# Tuning a minibinder against an ASCH domain-containing protein

The target is an ASCH domain-containing protein from unclassified Caudoviricetes.

Target sequence: MSKYRTVHTLKTLAPFYYAVMGGEKTFEIRKNDRQFQKGDLLVLDLYEPDAQTKNSVIRPVSIYCEVTWVLAGGQFGIEPGYAGLAIRNLVLQEFNELRGPF

Starting binder sequence: SEEDEKLEKALMKAIRKFLKKELPKEPKRNEEVLKFGAEEFRRFLKSSGKPPTNEQIVNFLVQLFAQLSKLSLEQIEELRKIIREVLKKVR

Computed backbone of the complex, before any changes:
């Protein structure tokens, strides 16, 4: 029996969102208030608090990433309570499979 | 830039043709998706410190349009080929 992945939805500022979506950025630094673990799913949502005109029928798409490795904070200049997360942007086949159960 | 505009127009033209072929019963939605996608592609290009690679462009556009238009796996692979052909020709 397969376990469901733990799913974390995270607001992501535009520069980081676009870098992850294109595949250039393969990591996240986040407050580890959710106990991130290898194998978790991240859902990255575009966050633009300063956007003034959002009169669109279409909503921005989410980025789906698997956490592949976790670097605990308190080392290498990363504050305790934060974590470095290695992420793999999921291929569209994997994305389509995940979209079905959600 | 003038090169980015030319690239965008070529990509959106090919994607418009693809959507019209694959989703002929959704002409209004296809145009809304295409307009939104063109804006998102421009923002993607601006967000990069250096010109993105062809693979980065393919990954971005395929993820965007597959999700917005709810494409099947077969349609996704065809779209990937179409985008690669445009990039090879224009870049």
């Amino acid at each position: 029996m397969s376990k469901y992945r733990t799913v974390h939805t995270l607001k992501t500022l535009a520069p980081f969102y676009y870098a992850v979506m294109g595949g250039e950025k393969t990591f996240e630094i986040r407050k580890n208030d959710r106990q991130f673990q290898k194998g978790d799913l991240l859902v990255l949502d575009l966050y633009e608090p300063d956007a003034q005109t959002k009169n669109s029928v279409i909503r921005p798409v989410s980025i789906y990433c698997e956490v592949t490795w976790v670097l605990a904070g308190g080392q290498f200049g990363i504050e305790p309570g934060y974590a470095g997360l290695a992420i793999r942007n999921l291929v569209l086949q994997e994305f389509n499979e995940l979209r079905g159960p959600f | 830039s003038e090169e980015d505009e030319k690239l965008e127009k070529a990509l959106m033209k090919a994607i418009r043709k693809f959507l019209k072929k694959e989703l002929p019963k959704e002409p209004k939605r296809n145009e809304e998706v295409l307009k939104f996608g063109a804006e998102e592609f421009r923002r993607f290009l601006k967000s990069s410190g250096k010109p993105p690679t062809n693979e980065q462009i393919v990954n971005f556009l395929v993820q965007l349009f597959a999700q917005l238009s709810k494409l099947s796996l077969e349609q996704i692979e065809e779209l990937r080929k179409i985008i690669r052909e445009v990039l090879k020709k224009v870049r």

Every complex here is a computed model, and every binding outcome is a prediction drawn from those models, not a measurement.

## Binder helix 3 and its neighbors

In silico, the affinity of the p.Val62Leu + p.Leu64Phe mutant declines relative to the template, meaning the best design so far (for now, the starting one). Binder Phe64 meets the same target residues as the leucine did, Met21 and Val61, while Leu62 only grazes target Phe95. The contacts don't explain the decline, though a rigid ring may fit this spot less well.

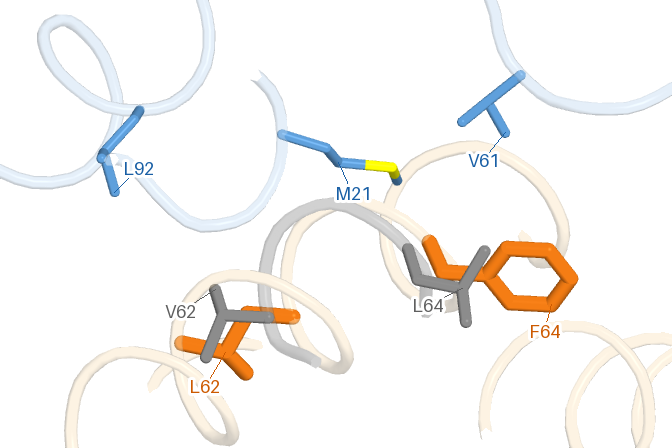
p.Leu64Phe and p.Val62Leu near target Met21, Val61 and Leu92, with old side chains in gray, new ones in orange and target residues in blue. The close-ups each come from a single predicted structure, whose polar contacts are dashed; some don't hold up in repeat predictions, and the text doesn't count them.

The predicted effect of p.Arg43Met + p.Gln67Val is much weaker binding, and the mutant cannot be placed reliably on the target. In the template, Arg43 lies against target Tyr18 and forms a salt bridge with Glu48, while Gln67 touches target Val61 and Phe95 and hydrogen-bonds to the Ser62 backbone. Neither nonpolar replacement could make those polar links.

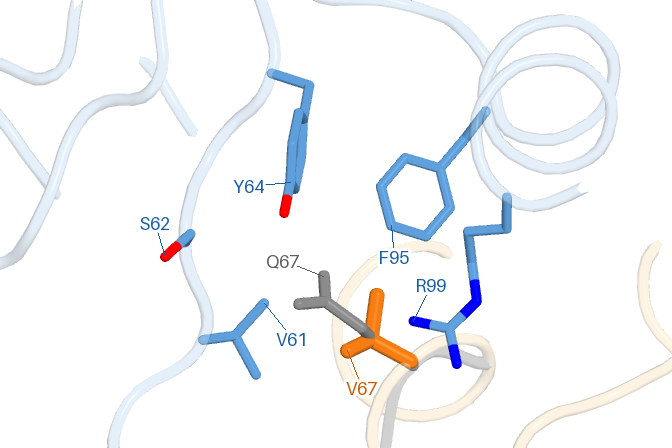
p.Gln67Val among target Val61, Ser62, Tyr64, Phe95 and Arg99.

Predicted outcome of p.Phe60Leu + p.Gln67Glu: a less stable complex. Binder Leu60 keeps target Met21 but loses Tyr18. Glu67 gains a salt bridge to target Arg99, yet gives up Phe95 and the Ser62 backbone bond, plausibly because a carboxylate cannot donate a hydrogen bond as an amide can.

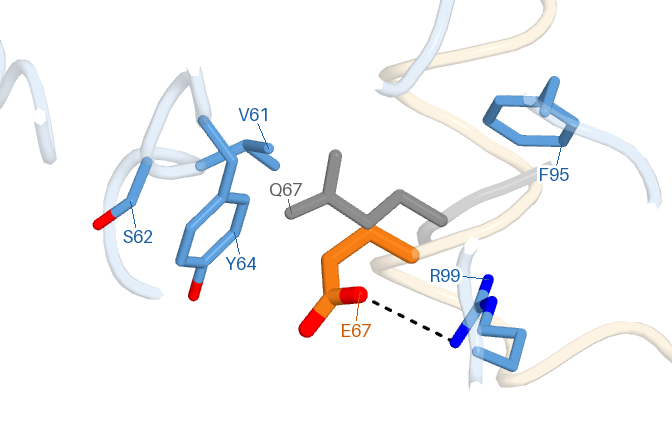
p.Gln67Glu with target Val61, Ser62, Phe95 and Arg99.

In silico, p.Phe36Tyr + p.Asn59Tyr improves affinity, and this mutant becomes the template. Where binder Asn59 only brushed the target, Tyr59 spreads across Met21, Gly22, Gly23 and Asn89, and hydrogen-bonds to the last of these. Binder Tyr36 keeps target Ile58 but lets go of Arg59 and Pro60. The broader coverage at binder position 59 is a tempting explanation, but neither substitution is tested alone.

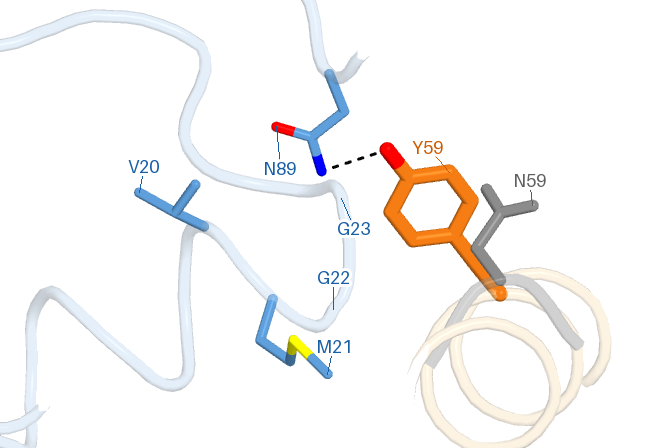
p.Asn59Tyr beside target Met21, Gly22, Gly23 and Asn89.

Binding is expected to get weaker with p.Phe44Leu + p.Lys70Arg. Binder Phe44 rested on target Tyr18 and Gly22, which leucine scarcely reaches, and binder Ser47 and Phe60 also lose Tyr18. Glycine exposes flat backbone that a ring may cover better. Arg70 adds only a faint contact with target Arg99, a like charge.

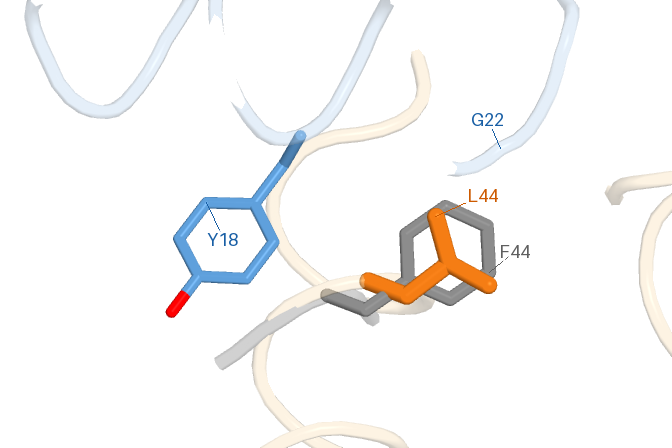
p.Phe44Leu facing target Tyr18 and Gly22.

Modeled outcome of p.Gln56Tyr + p.Gln67Leu: the complex is destabilized. Binder Tyr56 lies against target Gly23 and Glu24, where the glutamine made only light contact, and Leu67 reaches target Val61, Leu92 and Phe95. But the bond to the target's Ser62 backbone is gone, as is a hydrogen bond from binder Arg43 to target Tyr18. Extra nonpolar contact apparently fails to compensate.

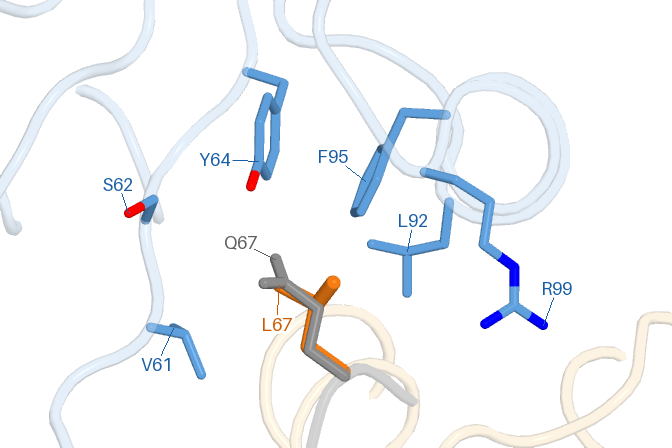
p.Gln67Leu among target Val61, Ser62, Leu92 and Phe95.

## Binder helix 2 and target Tyr18

Computed affinity falls far below the template's with p.Glu40Phe + p.Phe44Thr, and the model finds no trustworthy docking arrangement. Both original side chains touch target Tyr18, Glu40 through a hydrogen bond as well. Phenylalanine cannot accept that bond, and threonine is probably too small to cover what Phe44 did.

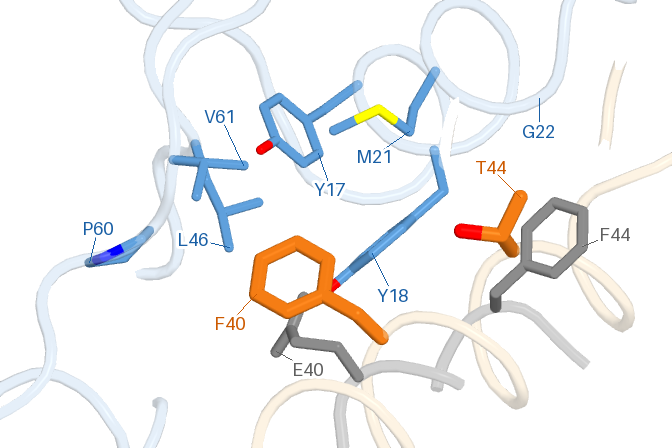
p.Glu40Phe and p.Phe44Thr around target Tyr18, Met21, Gly22 and Pro60.

The predicted effect of p.Arg29Val + p.Glu40Thr is far weaker binding. Binder position 29 merely trades a glancing contact with target Ile58 for one with Val57. Thr40, though polar, seems too short to hydrogen-bond to target Tyr18. Binder Arg43 also loses its bond to that tyrosine, and binder Gln63 lets go of target Met21.

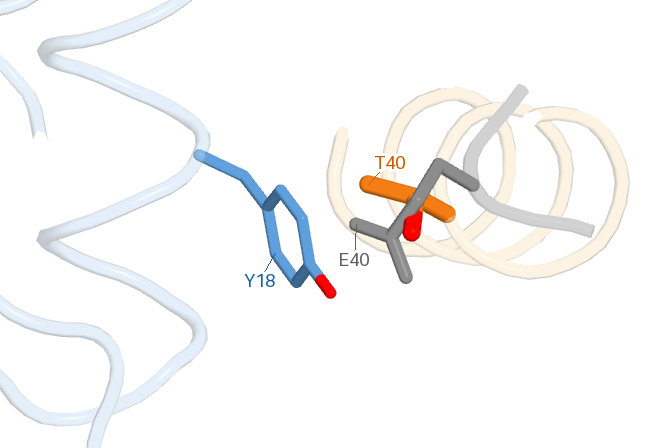
p.Glu40Thr next to target Tyr18.

Predicted outcome of p.Glu32Arg + p.Glu40Lys: a severely destabilized complex, whose geometry is uncertain. Binder Glu32 had leaned on target Val57 and Ile58, and Glu40 on Tyr18. Both charges are reversed, and lysine cannot accept a hydrogen bond from the tyrosine hydroxyl. Every mutant lacking Glu40 fares badly, which suggests that bond matters, although each carries a second substitution.

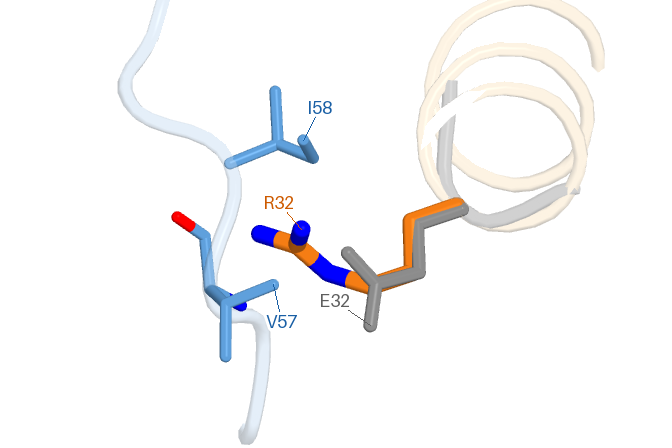
p.Glu32Arg near target Val57 and Ile58, with the mutant laid onto the template's pose.

## The flanks at target Ile58, Gln93 and Gly22

In silico, p.Tyr36Ile + p.Leu73Lys is on par with the template, which stays in place. The binder shifts, Ile36 loses steady contact with target Ile58, and Lys73 meets target Phe95 where the leucine met Gln93. The hold of binder Glu40 and Arg43 on target Tyr18 also loosens. Why these losses cost so little is unclear from the contacts.

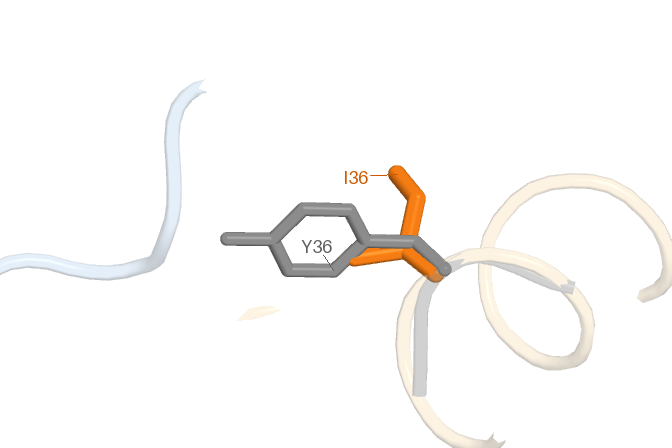
p.Tyr36Ile, with the old binder laid onto the new pose and no target residue close enough to draw.

The predicted effect of p.Glu32Val + p.Leu73Phe is weaker binding. The shorter Val32 keeps target Ile58 but no longer reaches Val57. In this model, Phe73 leaves target Gln93 and just skims Asn96. Contact thins at both sites, so either substitution could be responsible.

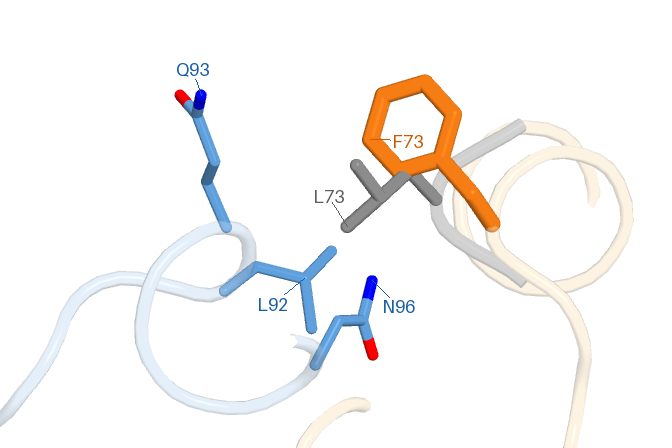
p.Leu73Phe near target Leu92, Gln93 and Asn96.

Modeled outcome of p.Val33Ile + p.Tyr59Gln: a more stable complex, so both substitutions join the template. Ile33 brushes target Ile58 just as the valine did. Binder Gln59 keeps only target Gly22, giving up the tyrosine's wider coverage and its bond to Asn89. The contacts don't account for this gain, though both new residues generally suit a helix better than those they replace.

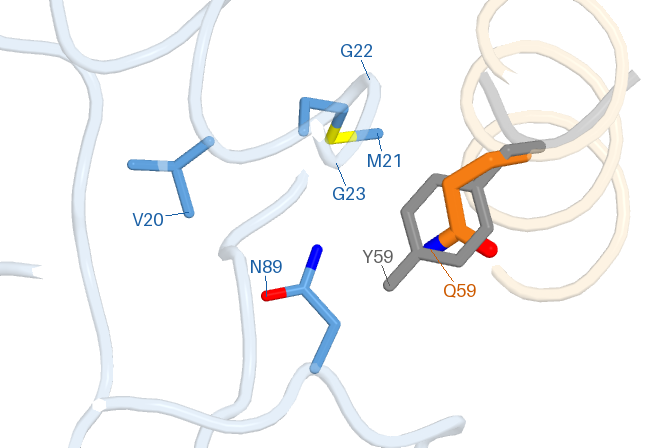
p.Tyr59Gln beside target Met21, Gly22, Gly23 and Asn89.

## Across the binding face, from target Tyr18 to Gln93

In silico, affinity declines steeply with p.Gln59His + p.Leu64Lys, and no dependable placement of the binder emerges. Binder Gln59 had rested on target Gly22, and Leu64 against target Met21 and Val61. Burying lysine's charge on that greasy patch is a plausible cause, though the histidine may contribute.

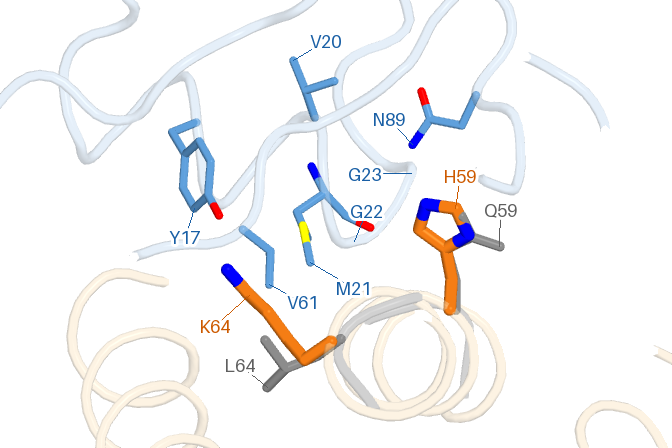
p.Leu64Lys and p.Gln59His near target Met21, Gly22, Val61 and Asn89, with the mutant laid onto the template's pose.

Binding is predicted to get much weaker with p.Tyr36Leu + p.Leu68Trp. Leu36 still touches target Ile58. Trp68 keeps the leucine's contact with target Val61, adds Ile58 and hydrogen-bonds to the Arg59 backbone. These apparent gains leave the drop unexplained, although the bulky indole could be crowding the interface.

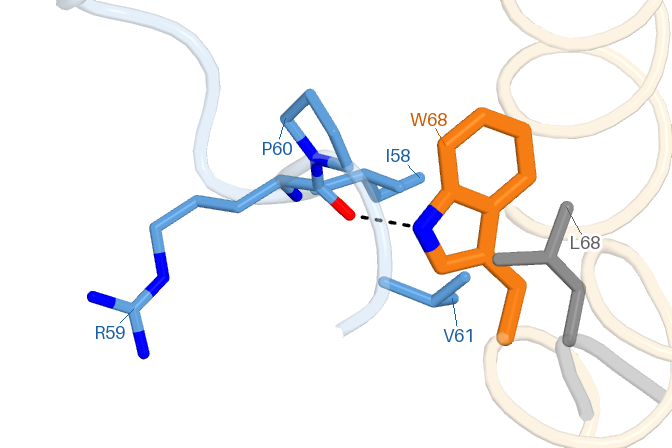
p.Leu68Trp against target Ile58, Arg59, Pro60 and Val61.

Predicted outcome of p.Ile33Phe + p.Arg43Leu: the complex loses stability. Phe33 makes firmer contact with target Ile58, and Leu43 stays against target Tyr18, but the arginine's hydrogen bond to Tyr18 and salt bridge to Glu48 vanish. Those links seem worth more than relief from the like charge of nearby target Lys54.

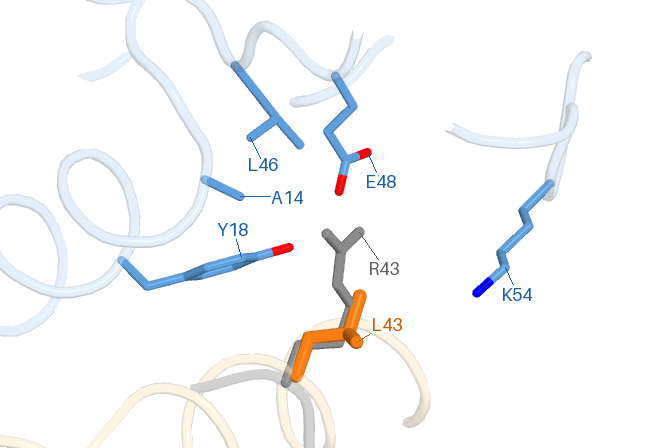
p.Arg43Leu with target Tyr18, Glu48 and Lys54.

The computed affinity of p.Tyr36Glu + p.Gln59Asn is far below the template's. Glu36 keeps target Ile58 and hydrogen-bonds to target Ser56, while binder Asn59 bonds to the backbone of target Gly22. However, the binder shifts and its Arg43 loses the bond to target Tyr18. A charge beside the nonpolar Ile58 may be costly, whatever new bonds form.

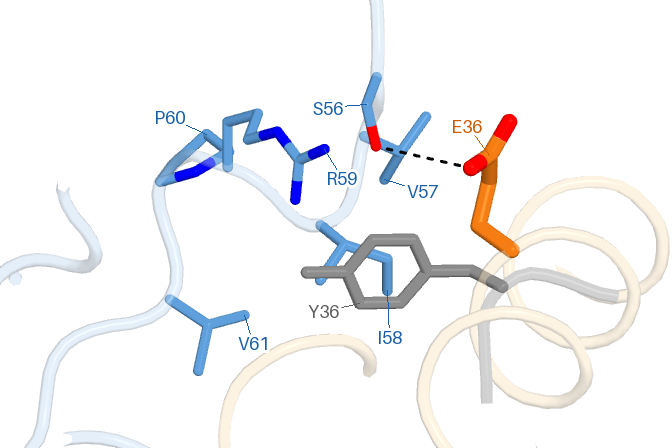
p.Tyr36Glu near target Ser56, Val57 and Ile58.

The expected effect of p.Arg43Val + p.Phe44Ile is a large loss of binding strength. Val43 touches target Tyr18 but has none of the arginine's polar links. Ile44 adds target Met21 to its Tyr18 and Gly22 contacts, yet binder Ser47 and Phe60 come away from Tyr18, as they did with Leu44. The Phe44 ring may help organize this cluster.

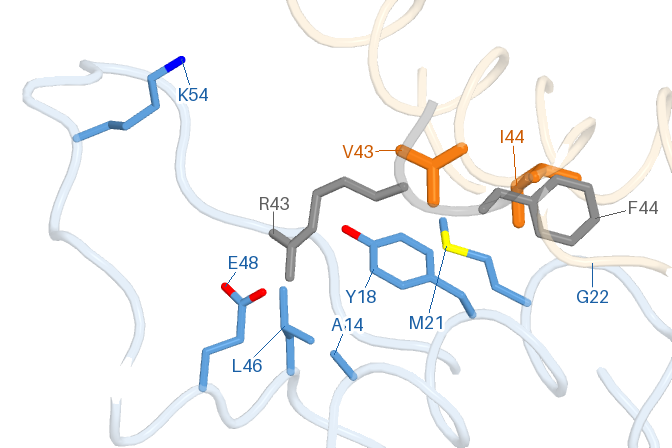
p.Arg43Val and p.Phe44Ile around target Tyr18, Met21, Gly22 and Glu48.

Modeled outcome of p.Tyr36Glu + p.Phe60Ile: a strongly destabilized complex. Glu36 again sits by target Ile58, and again the binder moves. Ile60 keeps target Met21 and picks up Gly22 but, like Leu60 before it, loses Tyr18. An aromatic ring appears necessary here to span target Tyr18 and Met21, though the glutamate may share the blame.

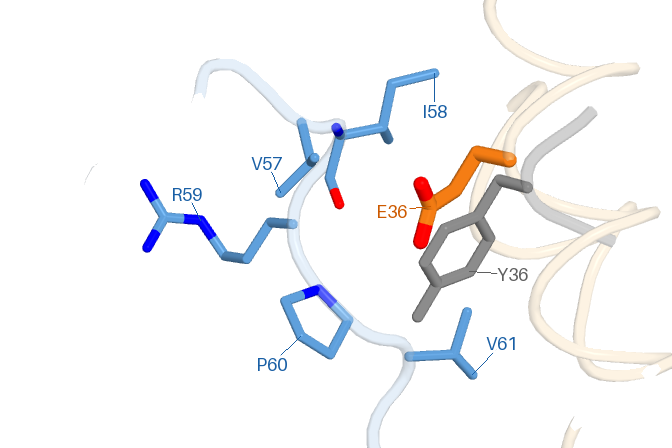
p.Tyr36Glu near target Val57, Ile58, Arg59 and Pro60.

In silico, affinity improves with p.Lys70Glu + p.Leu73Phe, and both substitutions are kept. Glu70 lightly touches target Gln93, where the lysine had no steady partner. Phe73 now extends from target Gln93 to Glu94 and Glu97. Meanwhile, the backbone of binder Ala66 hydrogen-bonds to target Gln93, and binder Ile76 meets target Val91. Since Phe73 sat differently in the mutant with Val32, which is predicted to bind more weakly, its value probably depends on context.

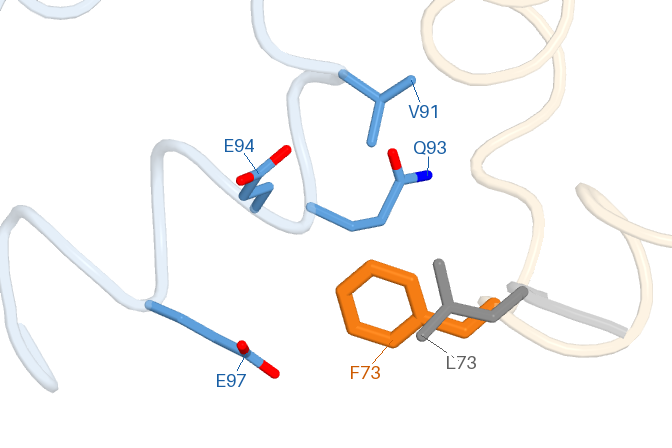
p.Leu73Phe with target Val91, Gln93, Glu94 and Glu97.

## What this target wants from a binder

The best design overall carries p.Val33Ile + p.Phe36Tyr + p.Asn59Gln + p.Lys70Glu + p.Leu73Phe. It is predicted to bind far better than the start, through a confidently modeled interface.

Final binder sequence: SEEDEKLEKALMKAIRKFLKKELPKEPKRNEEILKYGAEEFRRFLKSSGKPPTNEQIVQFLVQLFAQLSELSFEQIEELRKIIREVLKKVR

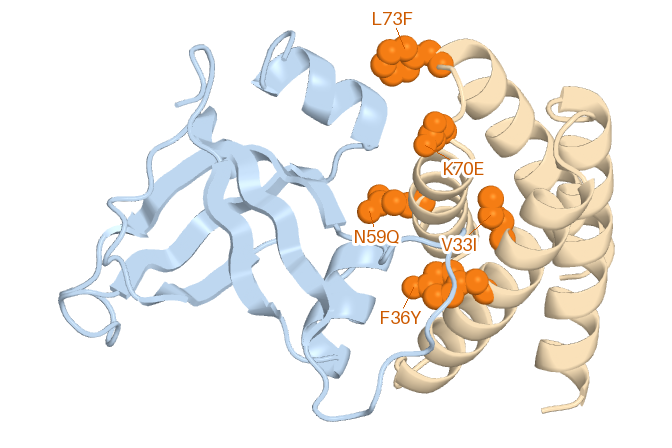
The whole final complex, with the target in pale blue, the binder in pale orange and side chains that differ from the start as orange spheres.

Because substitutions came in pairs, preferences at single positions are inferences. Above all, the predictions favor surrounding target Tyr18. Binder Glu40 and Arg43 supply hydrogen bonds, Arg43 also pairs with target Glu48, and the rings of binder Phe44 and Phe60 link the tyrosine to target Gly22 and Met21.

Along binder helix 3, the models favor leucines at 64 and 68 against the target's Met21–Val61 patch. They also favor glutamines at 59, 63 and 67, whose amides in the final complex bond to target Asn89 and the backbone of Met21 and Ser62. On the flanks, binder Glu32 and an uncharged residue such as Tyr36 suit target Val57 and Ile58, while Phe73, accompanied by Glu70, extends the interface around target Gln93.

The predictions argue against removing the polar partners of target Tyr18, swapping the rings at binder positions 44 and 60 for aliphatic side chains, placing a charge at 36 or 64, and adding bulk at 64 or 68. Extra contacts alone do not reliably improve predicted binding, especially when they cost an existing hydrogen bond.